# Nanobody substitutions at a helical site on a RelE/ParE family toxin

A lone tryptophan, presented by a strand, marks an otherwise helical site on the type II toxin-antitoxin system RelE/ParE family toxin of Segatella copri. All structures and binding effects described here come from a structure prediction model, not from experiment.

Target sequence: MEIKITWSTLAKQQLKDIGQYVADNFGERTANKSLERIVKKVNSLYVFPESGSFDKKYSTDSYTVRHLTIHPNVVYYIQFANQITIMAVAHEKQSPQTVSSMITRFIEHHTK

Starting nanobody (VHH) sequence: QVQLQESGGGLVQPGSSLRLSCAASGFTSDILTLHWVRQAPGKGPEWVSSIFVIGWYTNYATSVKGRFSISRDNPSKTLYLQMNSLRPEDSAVYYCAARVSGGSGAGDDDYDYRGQGTQVTVSS

A model of the two together, with the target as the first chain:
């Protein structure tokens, strides 16, 4: 069964915000490189879907939550069988409460 | 085989518009980004614009911002560059280029694939 990856609306907006921030501070070409690094790392999940760090506090018997680190960003994803959803792309210095809110809101909306 | 083929170039007067197209086929890896790059005679390549397949992020070189618009038709997998208010300094061969997930391309002008180009000439 082939792995399928989708991106949440929040995660897509966060990529756009990262691109704009990097473009404003370091230039458009640097923004391109930063976004390419993130997306390329996420796409490695097609081959290695369990390569992210396990997030026990958000995982259940029904699904797993993991994260990938691509400094200075962290990608949080949830896996149901062969389906992966990229829930959020956060900054590594974002508060645990902010990260927790994003993850739990996604799970509540999509797993009832 | 992977192919990128540009079309839509031509000779136009300053202030005119052109729309370039790039047909993409034969990709077995996910495309990360699509780009337009231009090269005038005797000069190095100049990045023009990019579109990320995910997240709809687009960006532009300062020299073309507000005049050029990059877009992609997902069903046909065709990349476009709408060029408005063309100036003589926009004259160049325009190439489309791609980076893919499985590719090793990195850094400026290090794309996984590039087309053969289409000539744009803006002259009075």
């Amino acid at each position: 069964m082939e792995i399928k990856i989708t991106w949440s609306t929040l995660a897509k907006q966060q990529l756009k915000d990262i691109g704009q921030y990097v473009a404003d501070n370091f230039g458009e070409r640097t923004a391109n490189k930063s976004l390419e690094r993130i997306v390329k790392k996420v796409n490695s999940l097609y081959v290695f879907p369990e390569s992210g760090s396990f997030d026990k506090k958000y995982s259940t018997d029904s699904y797993t939550v993991r994260h990938l680190t691509i400094h200075p960003n962290v990608v949080y994803y949830i896996q149901f069988a062969n389906q992966i959803t990229i829930m959020a792309v956060a900054h590594e210095k974002q508060s645990p409460q902010t990260v927790s809110s994003m993850i739990t809101r996604f799970i509540e909306h999509h797993t009832k | 085989q992977v192919q990128l083929q540009e079309s839509g170039g031509g000779l136009v007067q300053p202030g005119s518009s052109l729309r370039l197209s790039c047909a993409a086929s034969g990709f077995t890896s996910d495309i990360l980004t699509l780009h337009w790059v231009r090269q005038a005679p005797g000069k190095g390549p100049e990045w023009v614009s990019s579109i990320f397949v995910i997240g709809w992020y687009t960006n532009y070189a300062t020299s073309v911002k507000g005049r050029f618009s990059i877009s992609r038709d997902n069903p046909s997998k065709t990349l476009y560059l709408q060029m408005n208010s063309l100036r003589p300094e926009d004259s160049a061969v325009y190439y489309c280029a791609a980076r893919v997930s499985g590719g090793s391309g990195a850094g400026d002008d290090d794309y996984d694939y590039r087309g053969q180009g289409t000539q744009v000439t803006v002259s009075s």

Numbering runs sequentially along each chain and follows no antibody scheme. Besides W7, the target site includes hydrophobic L15, L35 and V39, polar N32 and N43, and charged residues such as E28, R29, E36 and K40. Every substitution is in the binder, and each candidate is built on and compared with the current lead, initially the starting design.

## F52R, N59S and V100D

F52R and N59S in CDR2, with V100D in CDR3, rank far lower than the start. In the lead, F52 rests against target N32, L35 and E36, while N59 hydrogen-bonds to target E28 and N32. The candidate has no reliable pose, so a penalty for burying arginine is only a possibility.

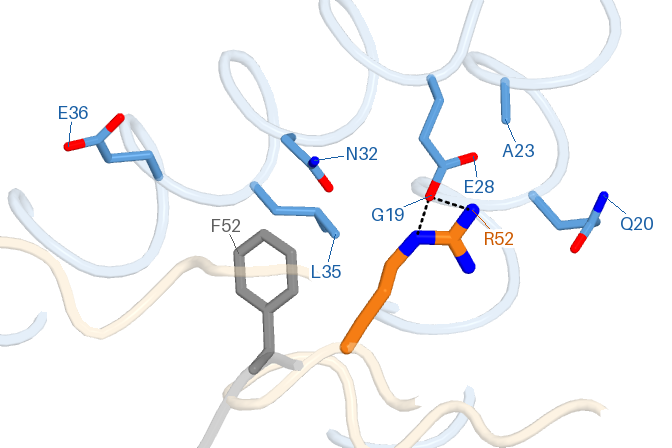
F52R near target N32, L35 and E36, with the old side chain gray, the new one orange and target residues blue. In every panel, a dashed line is a polar contact in that particular model; only those that persist from model to model count as bonds in the text.

## N59L and V100E

Predicted affinity decreases with N59L and V100E. Leucine contacts target G19 but cannot make asparagine's hydrogen bonds to target E28 and N32, and binder Y57 loses its hold on G19. Position 100 has no stable contact in either form, which suggests the lost polar bonds matter more.

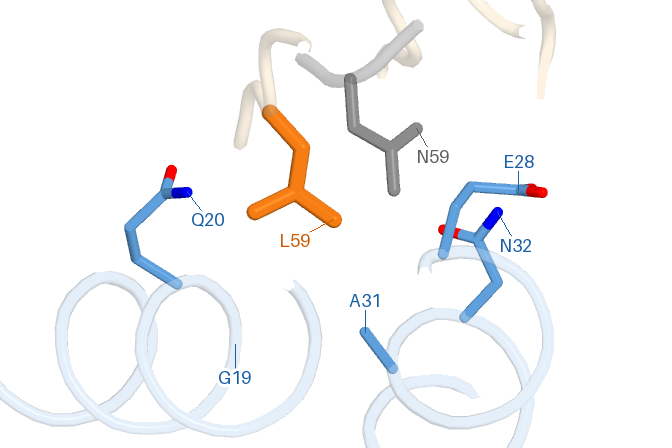
N59L with target G19, E28 and N32.

## F52Y, S101Y and G105L

Together, F52Y, S101Y and G105L give a large predicted loss. They add a hydroxyl to the ring facing target L35, replace the serine bonded to target N43, and enlarge a glycine near target K40. The complex cannot be modelled confidently, leaving the cause open.

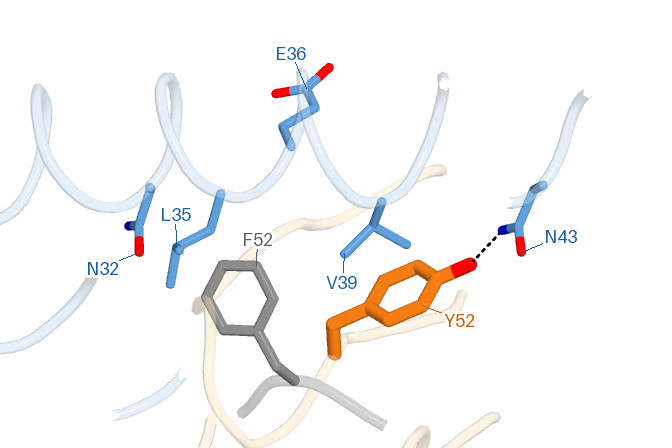
F52Y with target N32, L35, E36 and V39.

## L32I, F52W and I54L

The candidate carrying L32I, F52W and I54L ranks lower. In the lead, L32 of CDR1 lies against target V39 and K40, F52 against target L35, and I54 against target W7. Reshaping these hydrophobic contacts together may spoil the fit, but no dependable pose shows how.

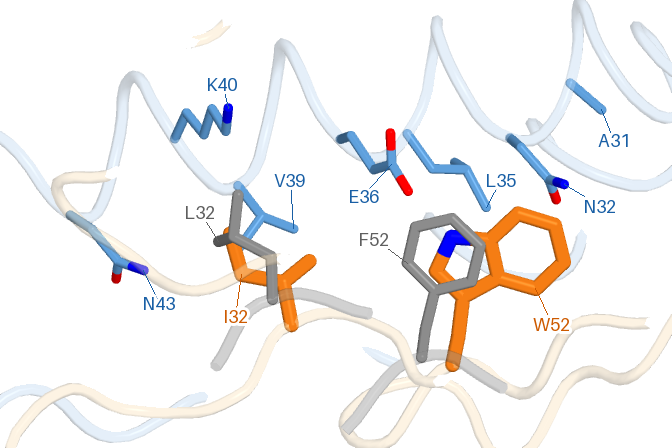
F52W and L32I with target L35, E36, V39 and K40.

## L32W and D108E

L32W with D108E is inferior by the score. Tryptophan adds bulk where leucine meets target V39 and K40, and glutamate lengthens the CDR3 side chain that forms salt bridges with target R29 and K33. Either could disturb the interface, and the binder's placement is uncertain.

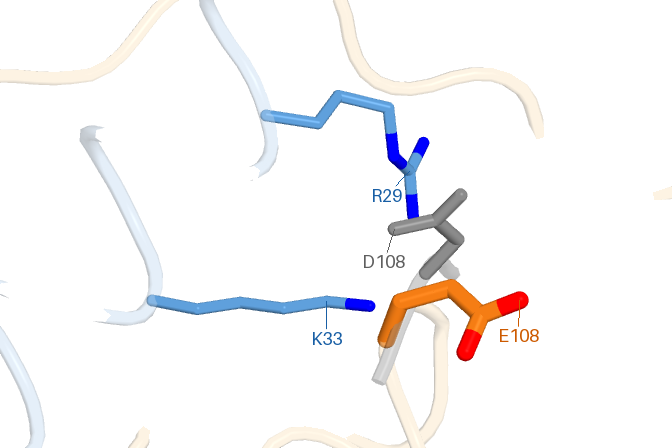
D108E with target R29 and K33.

## V53S and W56I

V53S and W56I, both in CDR2, are predicted to be advantageous, and this candidate becomes the current lead. Tryptophan only grazes target K12, whereas isoleucine settles against target K12 and L15. That packing may explain the gain, although position 53, without a stable contact before or after, could influence loop shape.

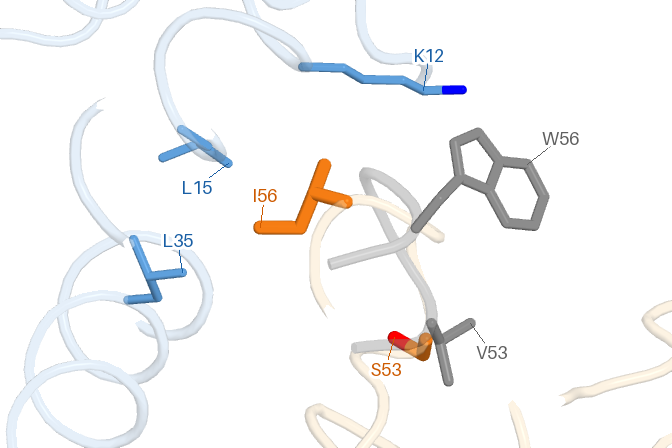
W56I and V53S with target K12, L15 and L35.

## F52L and S101Q

F52L and S101Q produce a large predicted gain and are carried forward. Leucine keeps the contact with target L35 and trades polar target N32 and E36 for V39, a plausibly better match for a hydrophobic side chain. Glutamine retains serine's hydrogen bond to target N43 and also reaches the backbone of target K40. Their separate contributions are unresolved.

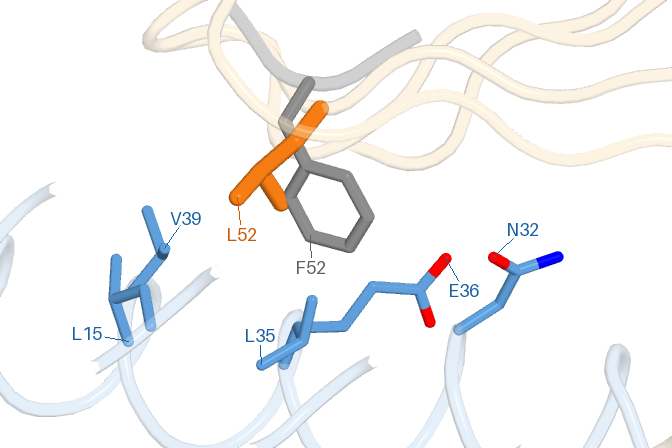
F52L with target N32, L35, E36 and V39.

## Y57R and R99V

With Y57R and R99V, the design ranks lower. Arginine at 57 keeps the backbone hydrogen bond to target G19 and pairs with target E28, but gives up tyrosine's packing against target K16 and L35. Valine at 99 touches target E36 without the former salt bridge. The new charge pair apparently fails to compensate.

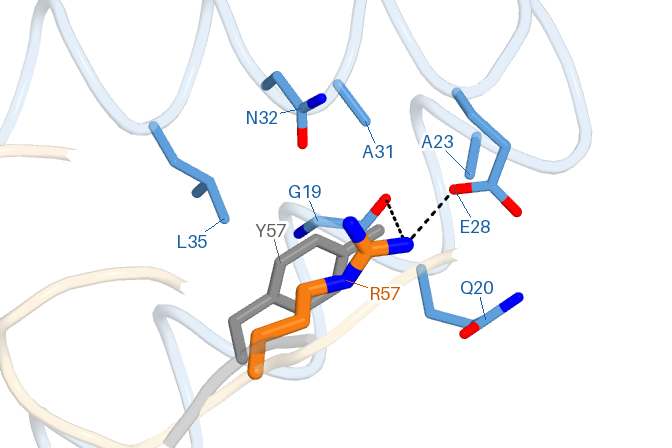
Y57R with target G19, E28 and L35.

## L32I, I56D and Y111F

Predicted affinity increases with L32I, I56D and Y111F, and all three enter the current lead. Isoleucine at 32 adds target E36 to its contacts with V39 and K40. Aspartate at 56 gives up packing against target K12, L15 and K16, though its charge may suit those lysines, and F111 loses a hydrogen bond to target R29. The contacts explain this gain only partly.

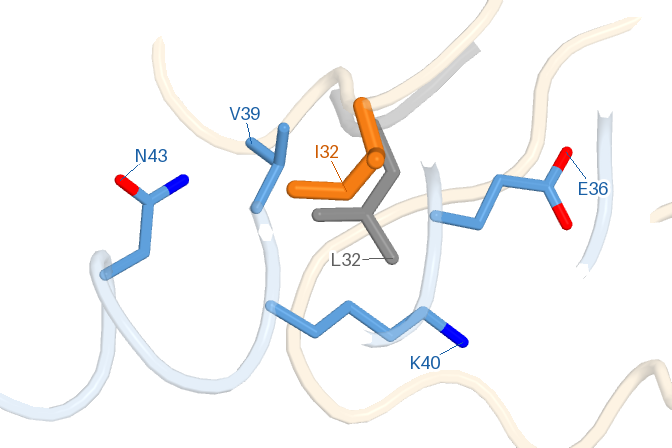
L32I with target E36, V39 and K40.

## L52W, D56W and D108H

L52W, D56W and D108H are predicted to be severely damaging as a set. No trustworthy pose emerges. Tryptophan may be too large for leucine's place against target L35 and V39, and two negative charges disappear, including the partner of target K33.

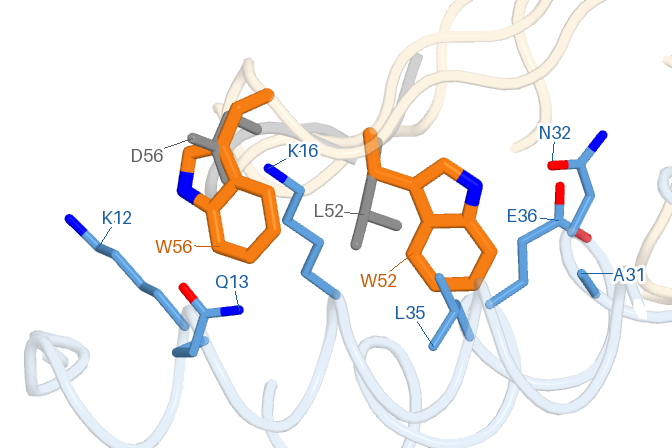
L52W and D56W, laid onto the lead's pose, with target K12, K16, L35 and E36.

## L52F, Y57F and R99L

Combining L52F, Y57F and R99L gives a candidate that ranks far lower. Phenylalanine at 52 leaves target V39 for N32 and E36. Without its hydroxyl, residue 57 loses the bond to target G19 and moves toward target K12 and L15. The salt bridges from binder 99 to target E36 and binder D108 to target K33 also vanish, so the cost is probably shared.

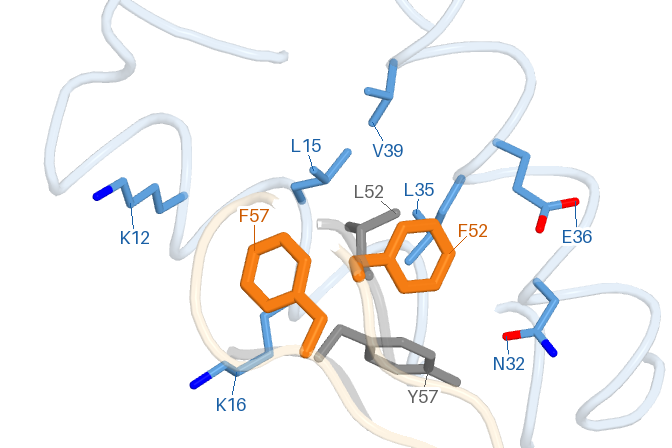
Y57F and L52F with target K12, L15, L35 and E36.

## I32S and S53V

Predicted affinity decreases sharply with I32S and S53V. Serine at 32 reaches target V39 but no longer E36 or K40, and valine at 53 makes no stable contact. Binder L52 also loses target V39, and Q101 its bond to target K40, suggesting that isoleucine helps seat its neighbours.

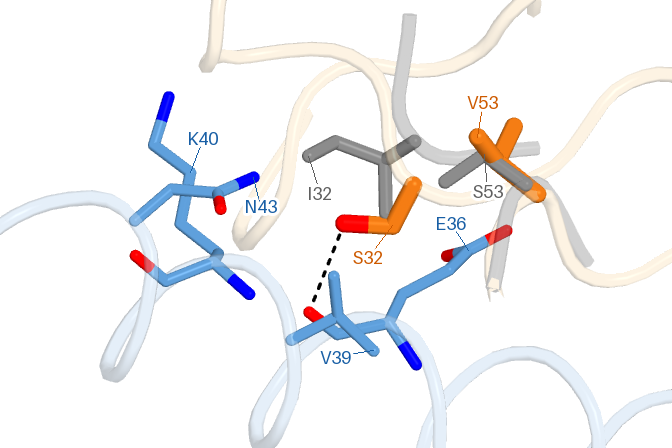
I32S and S53V with target E36, V39 and K40.

## I32N and D108H

I32N with D108H is far inferior by the score. Asparagine keeps none of isoleucine's packing against target E36, V39 and K40, while histidine loses aspartate's interactions with target R29 and K33. New CDR1 contacts with target W7, N43 and Y46 seem a poor exchange.

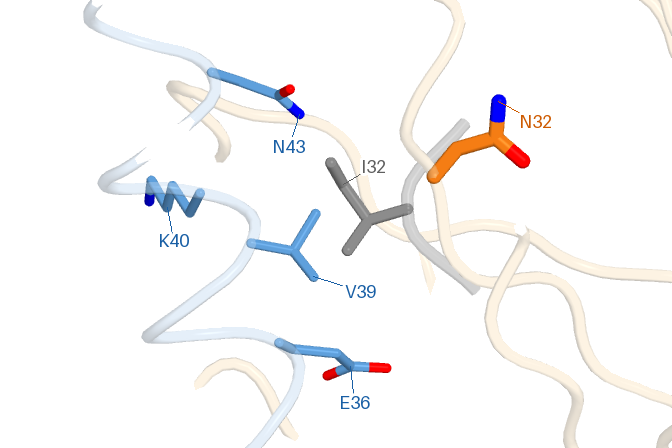
I32N with target E36, V39 and K40.

## I32Y, H35K and R99N

I32Y, H35K and R99N bring a large predicted loss. Tyrosine contacts target V39 and N43 but leaves E36 and K40. The new lysine takes over arginine's salt bridge to target E36, yet hydrogen bonds from binder T33 to E36 and binder N59 to target N32 are lost. Replacing the charge pair appears insufficient when its surroundings change.

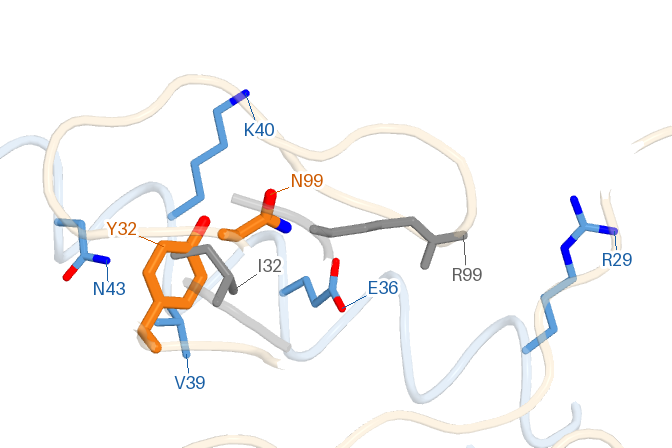
I32Y and R99N with target E36, V39 and N43.

## I32W, G55E and G103Y

The candidate with I32W, G55E and G103Y ranks far lower. Its binding geometry is unresolved. Tryptophan may crowd the helix at target V39, and replacing glycines that skim target K12 and K40 could restrict the loops.

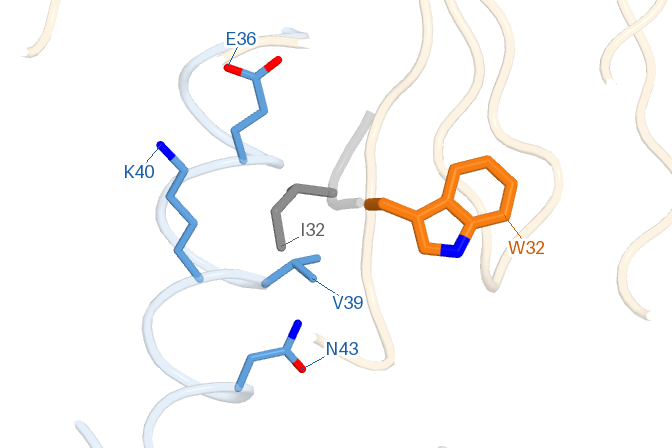
I32W, laid onto the lead's pose, with target E36, V39 and K40.

## I32H and Y57N

I32H and Y57N are predicted to be strongly damaging. Histidine only brushes target V39, and asparagine keeps target K16 and L35 but loses the bond to G19. The binder shifts, with L52 leaving target V39 and I54 leaving target W7, as might follow from loosening two anchors at once.

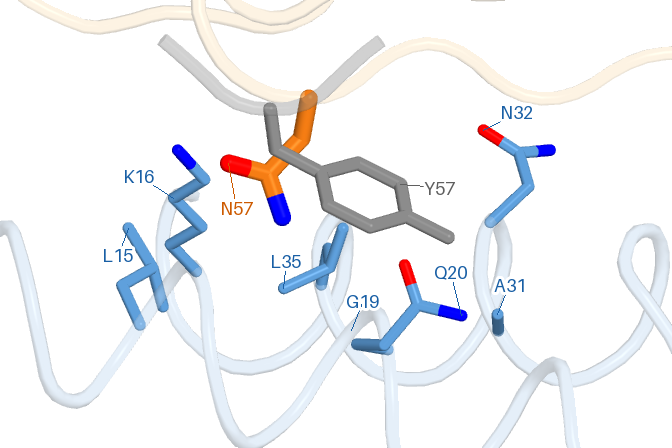
Y57N with target K16, G19 and L35.

## H35N and S50T

H35N and S50T are predicted to be tolerated, ranking about level with the current lead, and are not carried forward. Threonine preserves serine's hydrogen bond to target N32 and adds packing there, while position 35 loses a marginal contact with target E36. Lost hydrogen bonds from binder Y57 and N59 may offset the added packing.

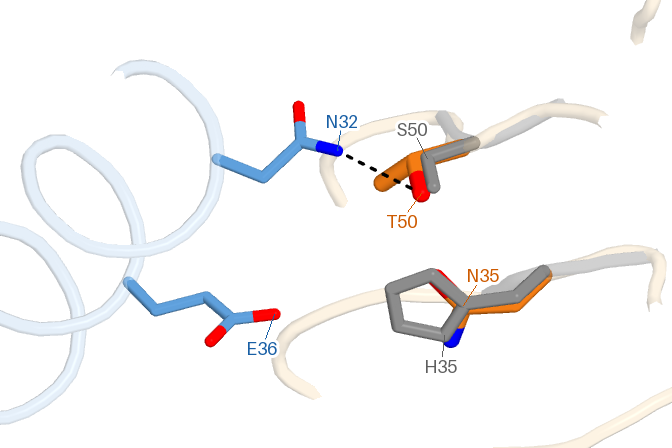
S50T and H35N with target N32 and E36.

## T33M and Y57W

T33M with Y57W leaves predicted affinity essentially unchanged, and the lead stays. Methionine lies against target N32 and E36 without threonine's hydrogen bond. Tryptophan covers target G19, Q20, A31 and L35 and hydrogen-bonds to target N32, suggesting that another aromatic donor can stand in for tyrosine.

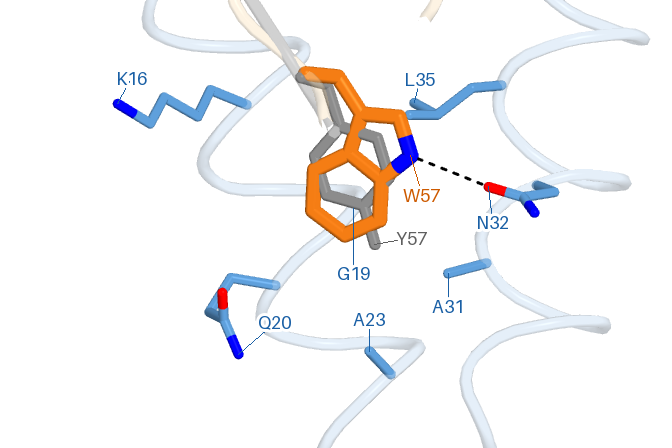
Y57W with target G19, Q20, A31, N32 and L35.

## Y57L and G103Y

Y57L and G103Y rank far lower. Leucine contacts target L15 and K16 but loses G19 and L35. Residue 103 gains a backbone hydrogen bond to target K40, so the contacts point toward position 57, although replacing the glycine may carry its own cost.

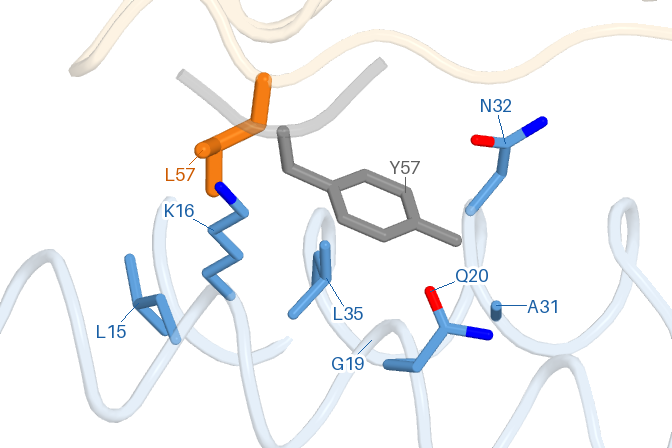
Y57L with target L15, K16, G19 and L35.

## The final design and what the target favors

The best design is the lead formed by L32I, I56D and Y111F. It ranks far higher than the start, has a confidently predicted interface, and differs overall by L32I, F52L, V53S, W56D, S101Q and Y111F.

Final sequence: QVQLQESGGGLVQPGSSLRLSCAASGFTSDIITLHWVRQAPGKGPEWVSSILSIGDYTNYATSVKGRFSISRDNPSKTLYLQMNSLRPEDSAVYYCAARVQGGSGAGDDDFDYRGQGTQVTVSS

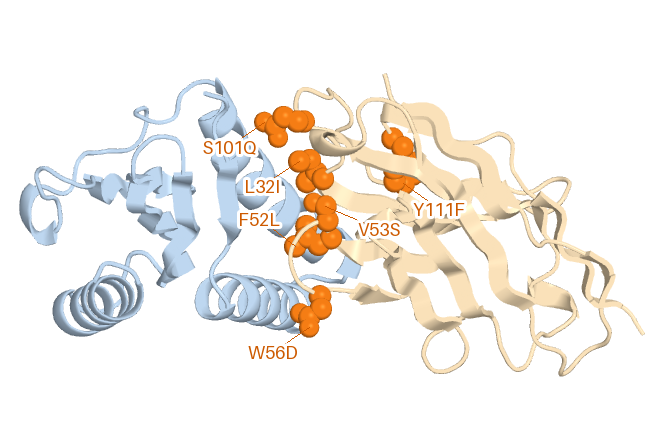
The final complex, with the target pale blue, the binder pale orange and side chains that differ from the start as orange spheres.

Because substitutions come in groups, preferences at single positions are inferences. The predictions favor medium-sized aliphatic side chains around target V39: isoleucine at binder 32, spanning target E36 to K40, and leucine at 52, against target L35. Binder I54 covers target W7. At 57 they favor an aromatic hydrogen-bond donor, tyrosine or possibly tryptophan, over target G19 and L35, and at 101 a glutamine reaching target K40 and N43.

Around this core, the favored design keeps a polar network. Binder T33 and R99 engage target E36, S50 and N59 bond to target N32, and K65 pairs with target E28. Framework W47 rests on target E28 and R29, and binder D108 meets target R29 and K33.

The predictions argue against small polar or aromatic residues at 32, aromatic residues or arginine at 52, and losing the ring or the donor at 57. They also disfavor combinations that remove the amide at 59, the positive charge at 99 or the aspartate at 108.